Designing a nanobody against Immunity protein 50

A phenylalanine on a loop, with strands and several acidic side chains nearby, marks this site on Immunity protein 50 from Actinopolymorpha. The binder is a nanobody. Every structure and binding effect described here is computed rather than measured.

Target sequence: MDESAVLFEGCRPWTEPGASAYEPELLDGRMLHFHEMDLQRIEIEPEQRRLTLWLRWHPDWLPEEIRDSPVARIEPHGARVVDWQEEPVEDLPPGVGREVCGVDFYPPNLLHFQSFNVAFTARVRRVSLAVLPTER

Starting nanobody: QVKLQESGGGLVQPGGSLRLSCASSVPISSFFFMGWYRQAPGKQRELVAGIFLGGRTFYADSVKGRFTISRDDAKNTVFLQMNSLTTEDTAVYYCNAKRTIFFRLQSYWGQGTQVTVSS

Here is the predicted structure of the unmutated complex.
Amino acid sequence: MDESAVLFEGCRPWTEPGASAYEPELLDGRMLHFHEMDLQRIEIEPEQRRLTLWLRWHPDWLPEEIRDSPVARIEPHGARVVDWQEEPVEDLPPGVGREVCGVDFYPPNLLHFQSFNVAFTARVRRVSLAVLPTER
Amino acid sequence: QVKLQESGGGLVQPGGSLRLSCASSVPISSFFFMGWYRQAPGKQRELVAGIFLGGRTFYADSVKGRFTISRDDAKNTVFLQMNSLTTEDTAVYYCNAKRTIFFRLQSYWGQGTQVTVSS
Repeated sequence: MDESAVLFEGCRPWTEPGASAYEPELLDGRMLHFHEMDLQRIEIEPEQRRLTLWLRWHPDWLPEEIRDSPVARIEPHGARVVDWQEEPVEDLPPGVGREVCGVDFYPPNLLHFQSFNVAFTARVRRVSLAVLPTER
Repeated sequence: QVKLQESGGGLVQPGGSLRLSCASSVPISSFFFMGWYRQAPGKQRELVAGIFLGGRTFYADSVKGRFTISRDDAKNTVFLQMNSLTTEDTAVYYCNAKRTIFFRLQSYWGQGTQVTVSS
């Protein structure tokens, strides 16, 4: 058993040939496109080694087939943030500057997330992905 | 190493139009964002229009309906079409581009091009 292998829940593993973390495939075959979404918040629980990324489709981009579940949640577990970067948000309206601009997975266990002005990299043991009707 | 060069600025009468260009020394597909900021004398620099690699656009409320951002990947250039100009649009316009290199956010700026709207 390869103890360094990352587990993927709720989606096709991002390590498979042709898979994409940025355009992941749900277990029911639906494809998500994270570039259509905005970051709502990041929850960091260091004692549990857990991150939670709460994302929401921009209303103009929400696919008809997923309209009842406009929230996406990426939940890395066994997570250790190894880099965090923010640029100052110059003179932007509230809510602008949260656009998701990248989600990348680099084997064996490195996750990179990029919004307009926030980026982080984390080593992870498990990644859960879900679409939901609401945030918590 | 990355160089952004603005052009197309100048003097124009109110109601007139200008088209700004921002040429990149590297493929613009390498940036997740390109945009135009402007800075008028005595004011803070503000984001005017932007385009993301996925095709989403942003416009400041003051320019919506009058300005259009576009990109031409073959020419490594981003354009800003500015119509119905007013004296409030007078500023130095800066091209900005953002990408991630080795997991670090990198932000690049041009030197600016002056736009002056005056009768």

Numbering is sequential along each chain and follows no antibody scheme. At the start, the binder's Phe32 and Phe33 in CDR1 and Phe52 in CDR2 cover target Cys101, Gln114 and Phe116, the loop phenylalanine. Binder Arg56, Lys98 and Arg104 form salt bridges, and CDR3 lies against the target's strands. Each candidate is made from the best design so far, called the working design, and compared with it.

True or false: changing Arg56 to Gly in CDR2 and Arg104 to Gly in CDR3 weakens binding? True, predicted binding falls. Arg56 had paired with target Asp38 and Glu99 and hydrogen-bonded to the Met37 backbone, while Arg104 had paired with target Asp83. The candidate cannot be placed reliably. Losing positive charge against these acids is a likely cause, though neither edit can be singled out.

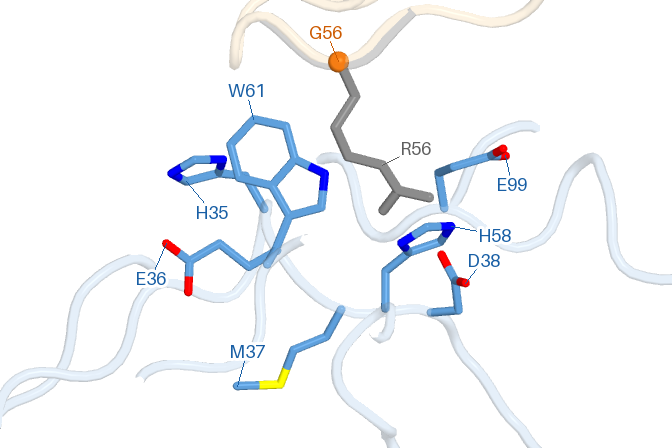
Binder Arg56 to Gly, overlaid on the earlier pose, with the old side chain gray, the new residue orange, and target residues including Met37, Asp38 and Glu99 blue. Here and below, any dashes link polar atoms that lie close in one sampled model; the description keeps to bonds found in a majority of the models.

Is changing Phe103 to Gly and Ser107 to Thr, both in CDR3, bad news for binding? No, the prediction is about the same. Phe103 had rested on target Tyr106, Leu110 and His112, and Ser107 had only grazed target Glu87. The ring may be dispensable, but the new binding geometry is uncertain, and the starting design stays.

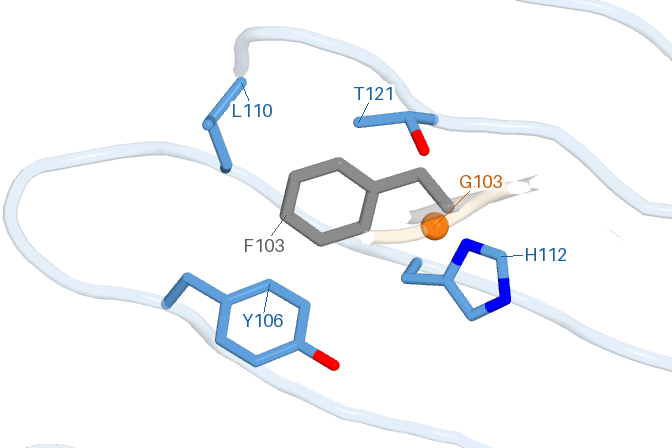
Binder Phe103 to Gly beside target Tyr106, Leu110 and His112.

Does Phe103 to Ile weaken or strengthen the binder's grip? It strengthens the predicted grip. Isoleucine keeps target Tyr106 and His112, trades Leu110 for Thr121, and hydrogen-bonds through its backbone to target Gln85. Binder Phe102 gains packing and a backbone hydrogen bond with target Tyr106, although binder Arg56 loses its bridge to target Glu99. The smaller hydrophobic side chain may let the loop settle better. Ile103 joins the working design.

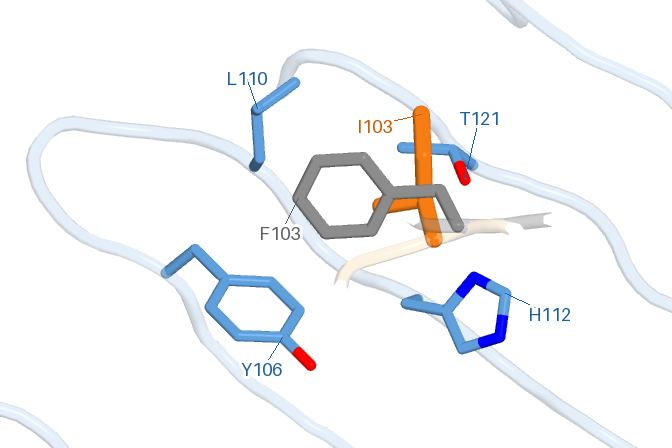
Binder Phe103 to Ile beside target Tyr106, His112 and Thr121.

True or false: Phe52 to Leu with Arg56 to Tyr makes a weaker binder? True, it is predicted to be far weaker. Phe52 had covered target Glu99, Cys101 and Phe116, and Arg56 had paired with target Asp38 while leaning on His58 and Trp61. No dependable pose emerges. Leucine offers less flat surface and tyrosine has no positive charge, so either could be responsible.

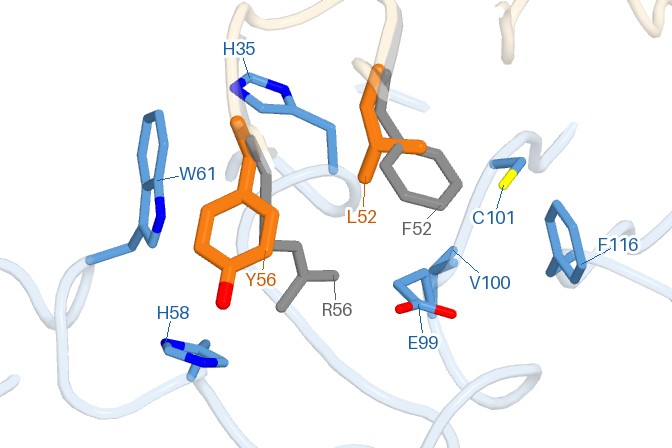
Binder Phe52 to Leu and Arg56 to Tyr, overlaid on the earlier pose, near target Trp61, Glu99, Cys101 and Phe116.

Is Leu105 to Met in CDR3 bad news? No, good news: computed binding rises. Leucine had touched target Glu87 and made a backbone hydrogen bond to Gln85. Methionine keeps both and adds packing against target Gln85, Gln114 and Asn117, probably because its longer, flexible chain can follow this surface. Met105 is carried forward.

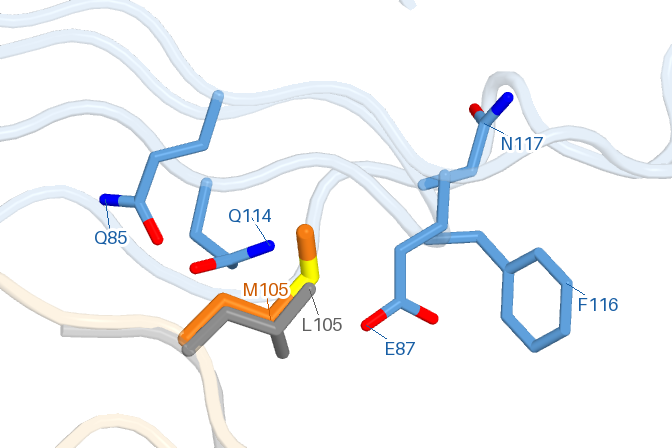
Binder Leu105 to Met among target Gln85, Glu87, Gln114 and Asn117.

Do Lys98 to Arg and Phe102 to Asn, both in CDR3, loosen or tighten the hold? They loosen it in the prediction. Arg98 keeps the salt bridge to target Glu87 and adds a hydrogen bond to the Phe116 backbone. Asn102, however, loses the packing and backbone hydrogen bond that phenylalanine made with target Tyr106, and binder Met105 stops packing against target Gln85.

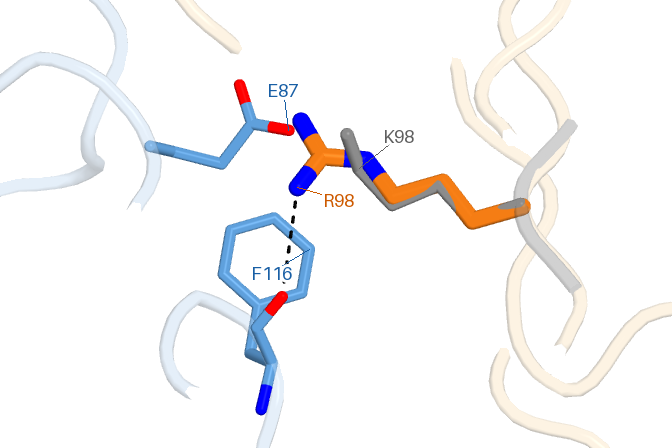
Binder Lys98 to Arg beside target Glu87 and Phe116.

True or false: Phe52 to Arg with Gly54 to Asn in CDR2 weakens binding? True, and the predicted loss is large. Phe52 had sat against target Glu99, Cys101 and Phe116, whereas Gly54 had only brushed target His35. The new complex is too uncertain to read. Losing the ring is a plausible cause, despite the nearby acid, but Asn54 may contribute.

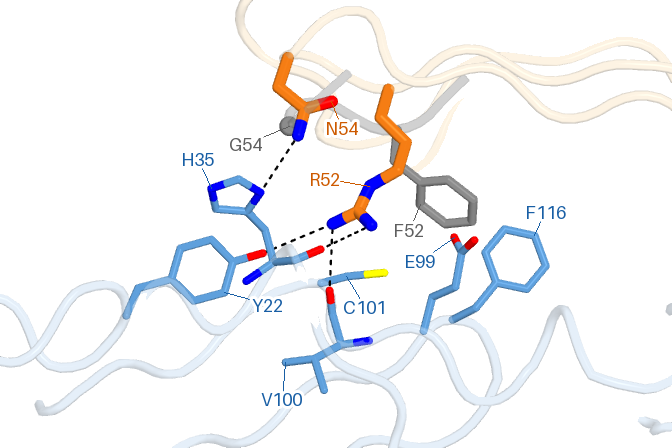
Binder Phe52 to Arg and Gly54 to Asn near target His35, Glu99, Cys101 and Phe116.

Is Lys98 to Arg on its own bad news? No, predicted binding hardly shifts, and lysine stays. Both residues pair with target Glu87 and touch Phe116. Arginine again adds its hydrogen bond, and binder Met105 again loses packing against target Gln85. Since this edit is neutral alone, the earlier loss points to Phe102 to Asn.

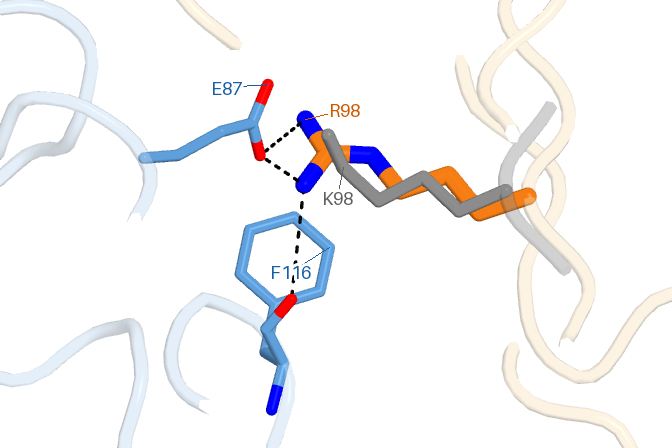
Binder Lys98 to Arg with target Glu87 and Phe116.

Do Ile101 to Val and Ile103 to Met in CDR3 weaken or strengthen the grip? They strengthen the modelled grip, and both enter the working design. Position 101 has no lasting target contact either way. Met103 lies on target Tyr106, Leu110 and His112, giving up Thr121 and the hydrogen bond to Gln85. Binder Arg104 gains packing against target Asp83, while binder Phe102 lets go of target Tyr106. These mixed changes do not clearly explain the gain.

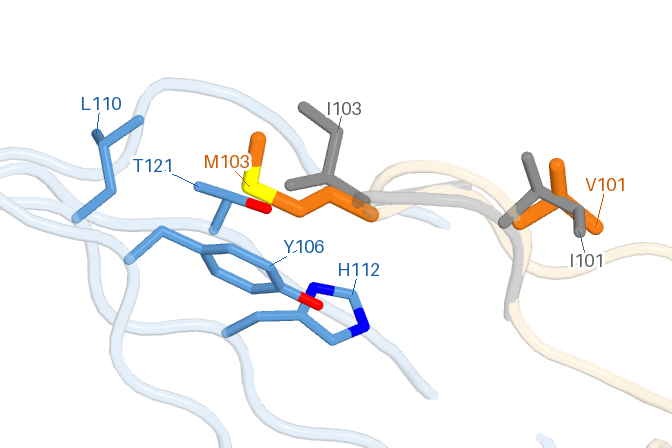
Binder Ile101 to Val and Ile103 to Met, with target Tyr106, Leu110 and His112.

True or false: Arg56 to Asn makes a weaker binder? True, predicted binding drops sharply. Arginine had bridged to target Asp38, hydrogen-bonded to the Met37 backbone and lain against Trp61 and Glu99. With asparagine, no trustworthy pose is found. This single edit shows that Arg56 matters, probably for both its reach and its charge.

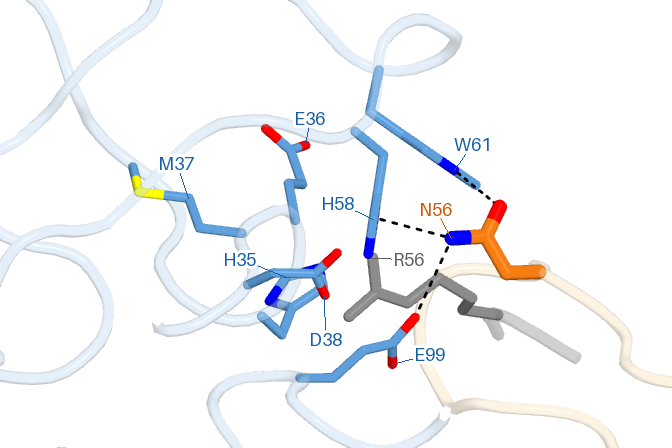
Binder Arg56 to Asn near target Met37, Asp38, Trp61 and Glu99.

Is Gly54 to Asp with Phe58 to Trp in CDR2 bad news? Yes, computed binding suffers. Asp54 turns a faint contact with target His35 into packing and a hydrogen bond. Trp58 keeps target Val96 but loses Pro93. Extra bulk at 58 or negative charge near an acidic site might outweigh the new bond.

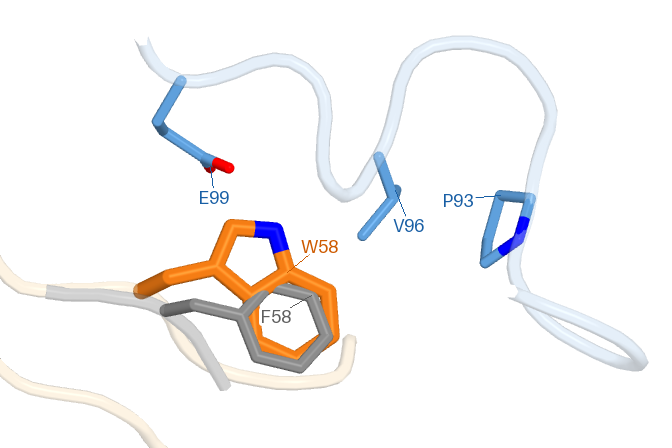
Binder Phe58 to Trp beside target Pro93, Val96 and Glu99.

Does Phe32 to Ala in CDR1 loosen or tighten the hold? It loosens the predicted hold greatly. The ring had covered target Cys101 and Gln114, while alanine touches Cys101 and Phe116 in a shifted pose. New contacts appear elsewhere, but binder Phe52 leaves target Cys101, binder Arg56 loses its bond to target Met37, and binder Lys98 loses its bridge to target Glu87. The ring seems to seat the whole interface.

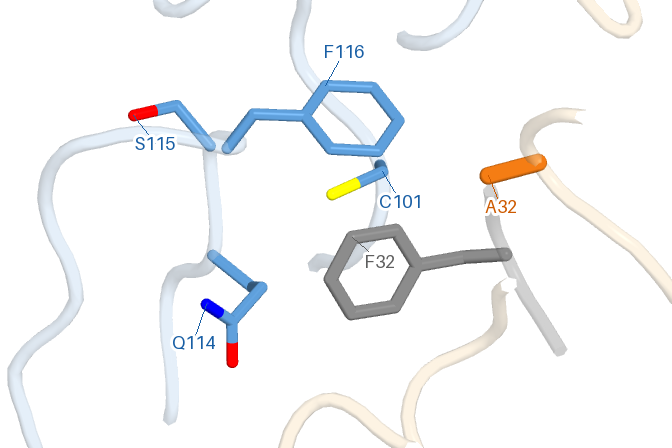
Binder Phe32 to Ala beside target Cys101, Gln114 and Phe116.

True or false: Met103 to Leu with Met105 to Arg weakens binding? True, by a wide predicted margin. Leu103 loses target Leu110 but gains a backbone hydrogen bond to Gln85. Arg105 exchanges methionine's broad packing for hydrogen bonds to target Gln114 and the backbones of Ser115 and Phe116. The bridge from binder Lys98 to target Glu87 also breaks. The new bonds apparently fail to repay these losses.

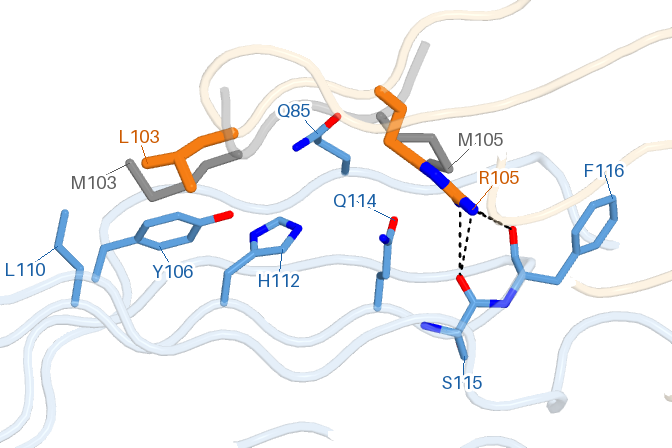
Binder Met103 to Leu and Met105 to Arg among target Gln85, Tyr106, Leu110 and Gln114.

Is Leu53 to Ser with Phe58 to Ile in CDR2 bad news? No, predicted binding improves, and the working design takes both. Position 53 holds no steady target contact before or after. Phe58 had rested on target Pro93 and Val96, whereas Ile58 only skims Val96 and Glu99. Binder Arg56 regains its salt bridge to target Glu99, which may explain the gain, though neither edit can claim it alone.

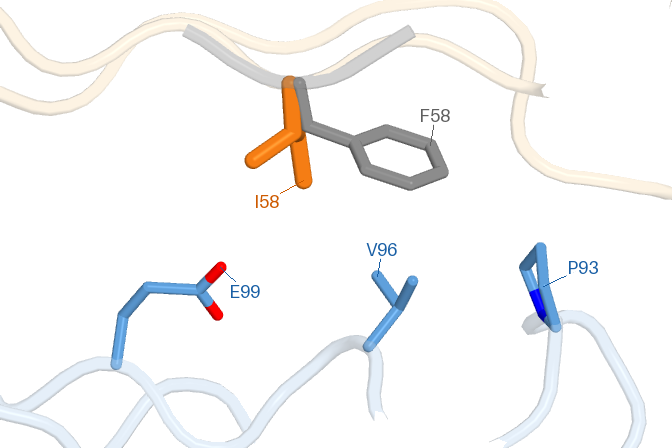
Binder Phe58 to Ile beside target Pro93, Val96 and Glu99.

On this updated working design, do Met103 to Leu and Met105 to Arg weaken or strengthen the grip? They weaken the computed grip, though less severely than before. Leu103 again misses target Leu110, and Arg105 again swaps packing for hydrogen bonds. Farther away, binder Leu47 leaves target Leu92, and binder Arg56 loses its bonds to target Glu99 and the His35 backbone, suggesting that CDR3 edits can unsettle distant contacts.

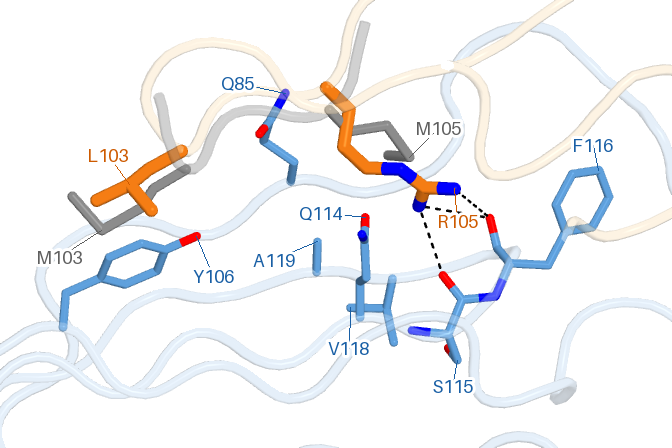
Binder Met103 to Leu and Met105 to Arg near target Tyr106, Gln114, Ser115 and Phe116.

True or false: Met103 to Asn with Met105 to Leu makes a weaker binder? True, a much weaker one is predicted, with no reliable placement. Met103 had covered target Tyr106, Leu110 and His112, a patch that a short polar amide probably suits poorly. Leu105 also undoes the earlier favorable edit that reached target Gln114 and Asn117, so both may contribute.

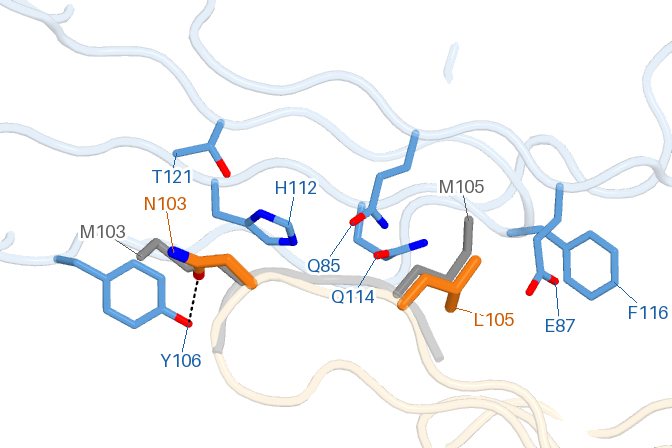
Binder Met103 to Asn and Met105 to Leu among target Gln85, Tyr106, His112 and Gln114.

Is Ile58 to Glu bad news? Yes, binding is expected to suffer. Where isoleucine had made only glancing contact, glutamate packs against target Val96 but brings its negative charge close to target Glu99. Repulsion between the two acids is the likely cost.

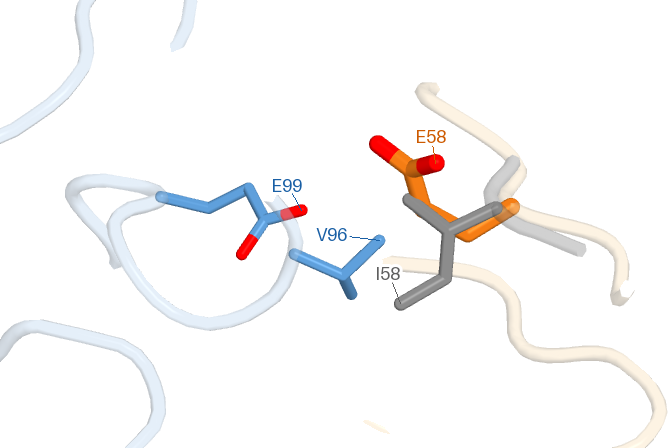
Binder Ile58 to Glu beside target Val96 and Glu99.

Do Met103 to Phe and Met105 to Arg loosen or tighten the hold? They loosen the predicted hold greatly. Phe103 keeps target Tyr106 and Leu110 and adds a backbone hydrogen bond to Gln85, but loses His112. Arg105 once more replaces packing with hydrogen bonds, and binder Leu47 and Arg56 lose the same distant contacts. Arg105 is the common suspect, though it is never tested alone.

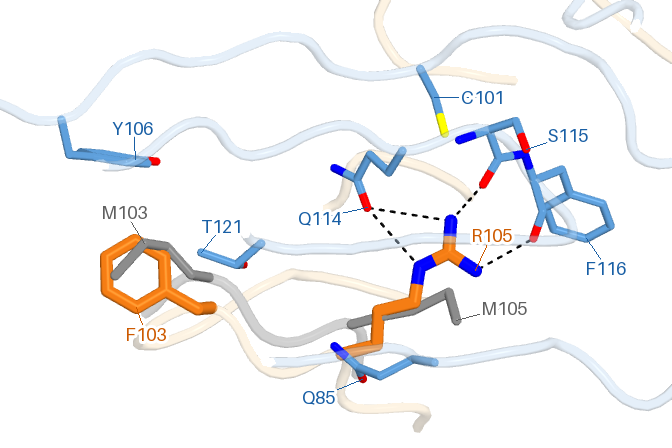
Binder Met103 to Phe and Met105 to Arg near target Gln85, Tyr106, Gln114 and Phe116.

The best design overall carries Leu53 to Ser, Phe58 to Ile, Ile101 to Val, Phe103 to Met and Leu105 to Met. It is predicted to bind far better than the start, and its interface is modelled with confidence.

Final nanobody: QVKLQESGGGLVQPGGSLRLSCASSVPISSFFFMGWYRQAPGKQRELVAGIFSGGRTIYADSVKGRFTISRDDAKNTVFLQMNSLTTEDTAVYYCNAKRTVFMRMQSYWGQGTQVTVSS

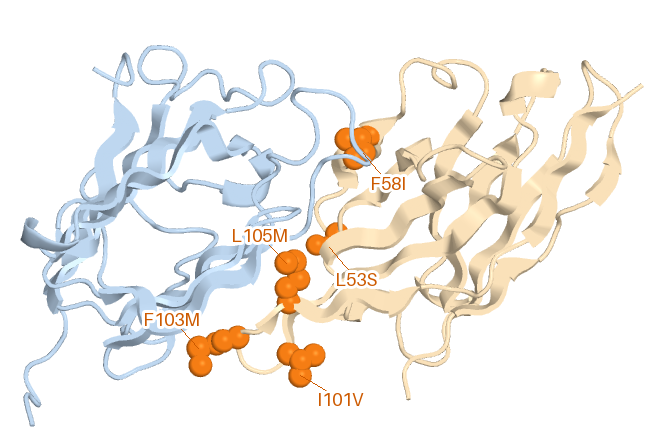
The final complex, with the target pale blue, the binder pale orange and side chains that differ from the start as orange spheres.

For this target, the predictions favor an aromatic center, with binder Phe32, Phe33 and Phe52 over target Cys101, Gln114 and Phe116. The evidence is most direct for Phe32. Around that center they favor long, positive side chains, above all binder Arg56 against target Asp38 and Glu99. Lysine or arginine serves at binder position 98 opposite target Glu87, and binder Arg104 pairs with target Asp83.

In CDR3, the predictions favor flexible hydrophobic side chains: methionine or isoleucine at 103 against target Tyr106 and His112, and methionine at 105 across target Gln85, Glu87, Gln114 and Asn117. Binder position 58 needs no ring and does well with isoleucine. The predictions argue against shrinking Phe32, replacing Arg56 or putting an acid at 58. Less certainly, because the edits come in pairs, they also discourage replacing Phe52, placing asparagine at 102 or 103, and trading the packing of Met105 for arginine's hydrogen bonds.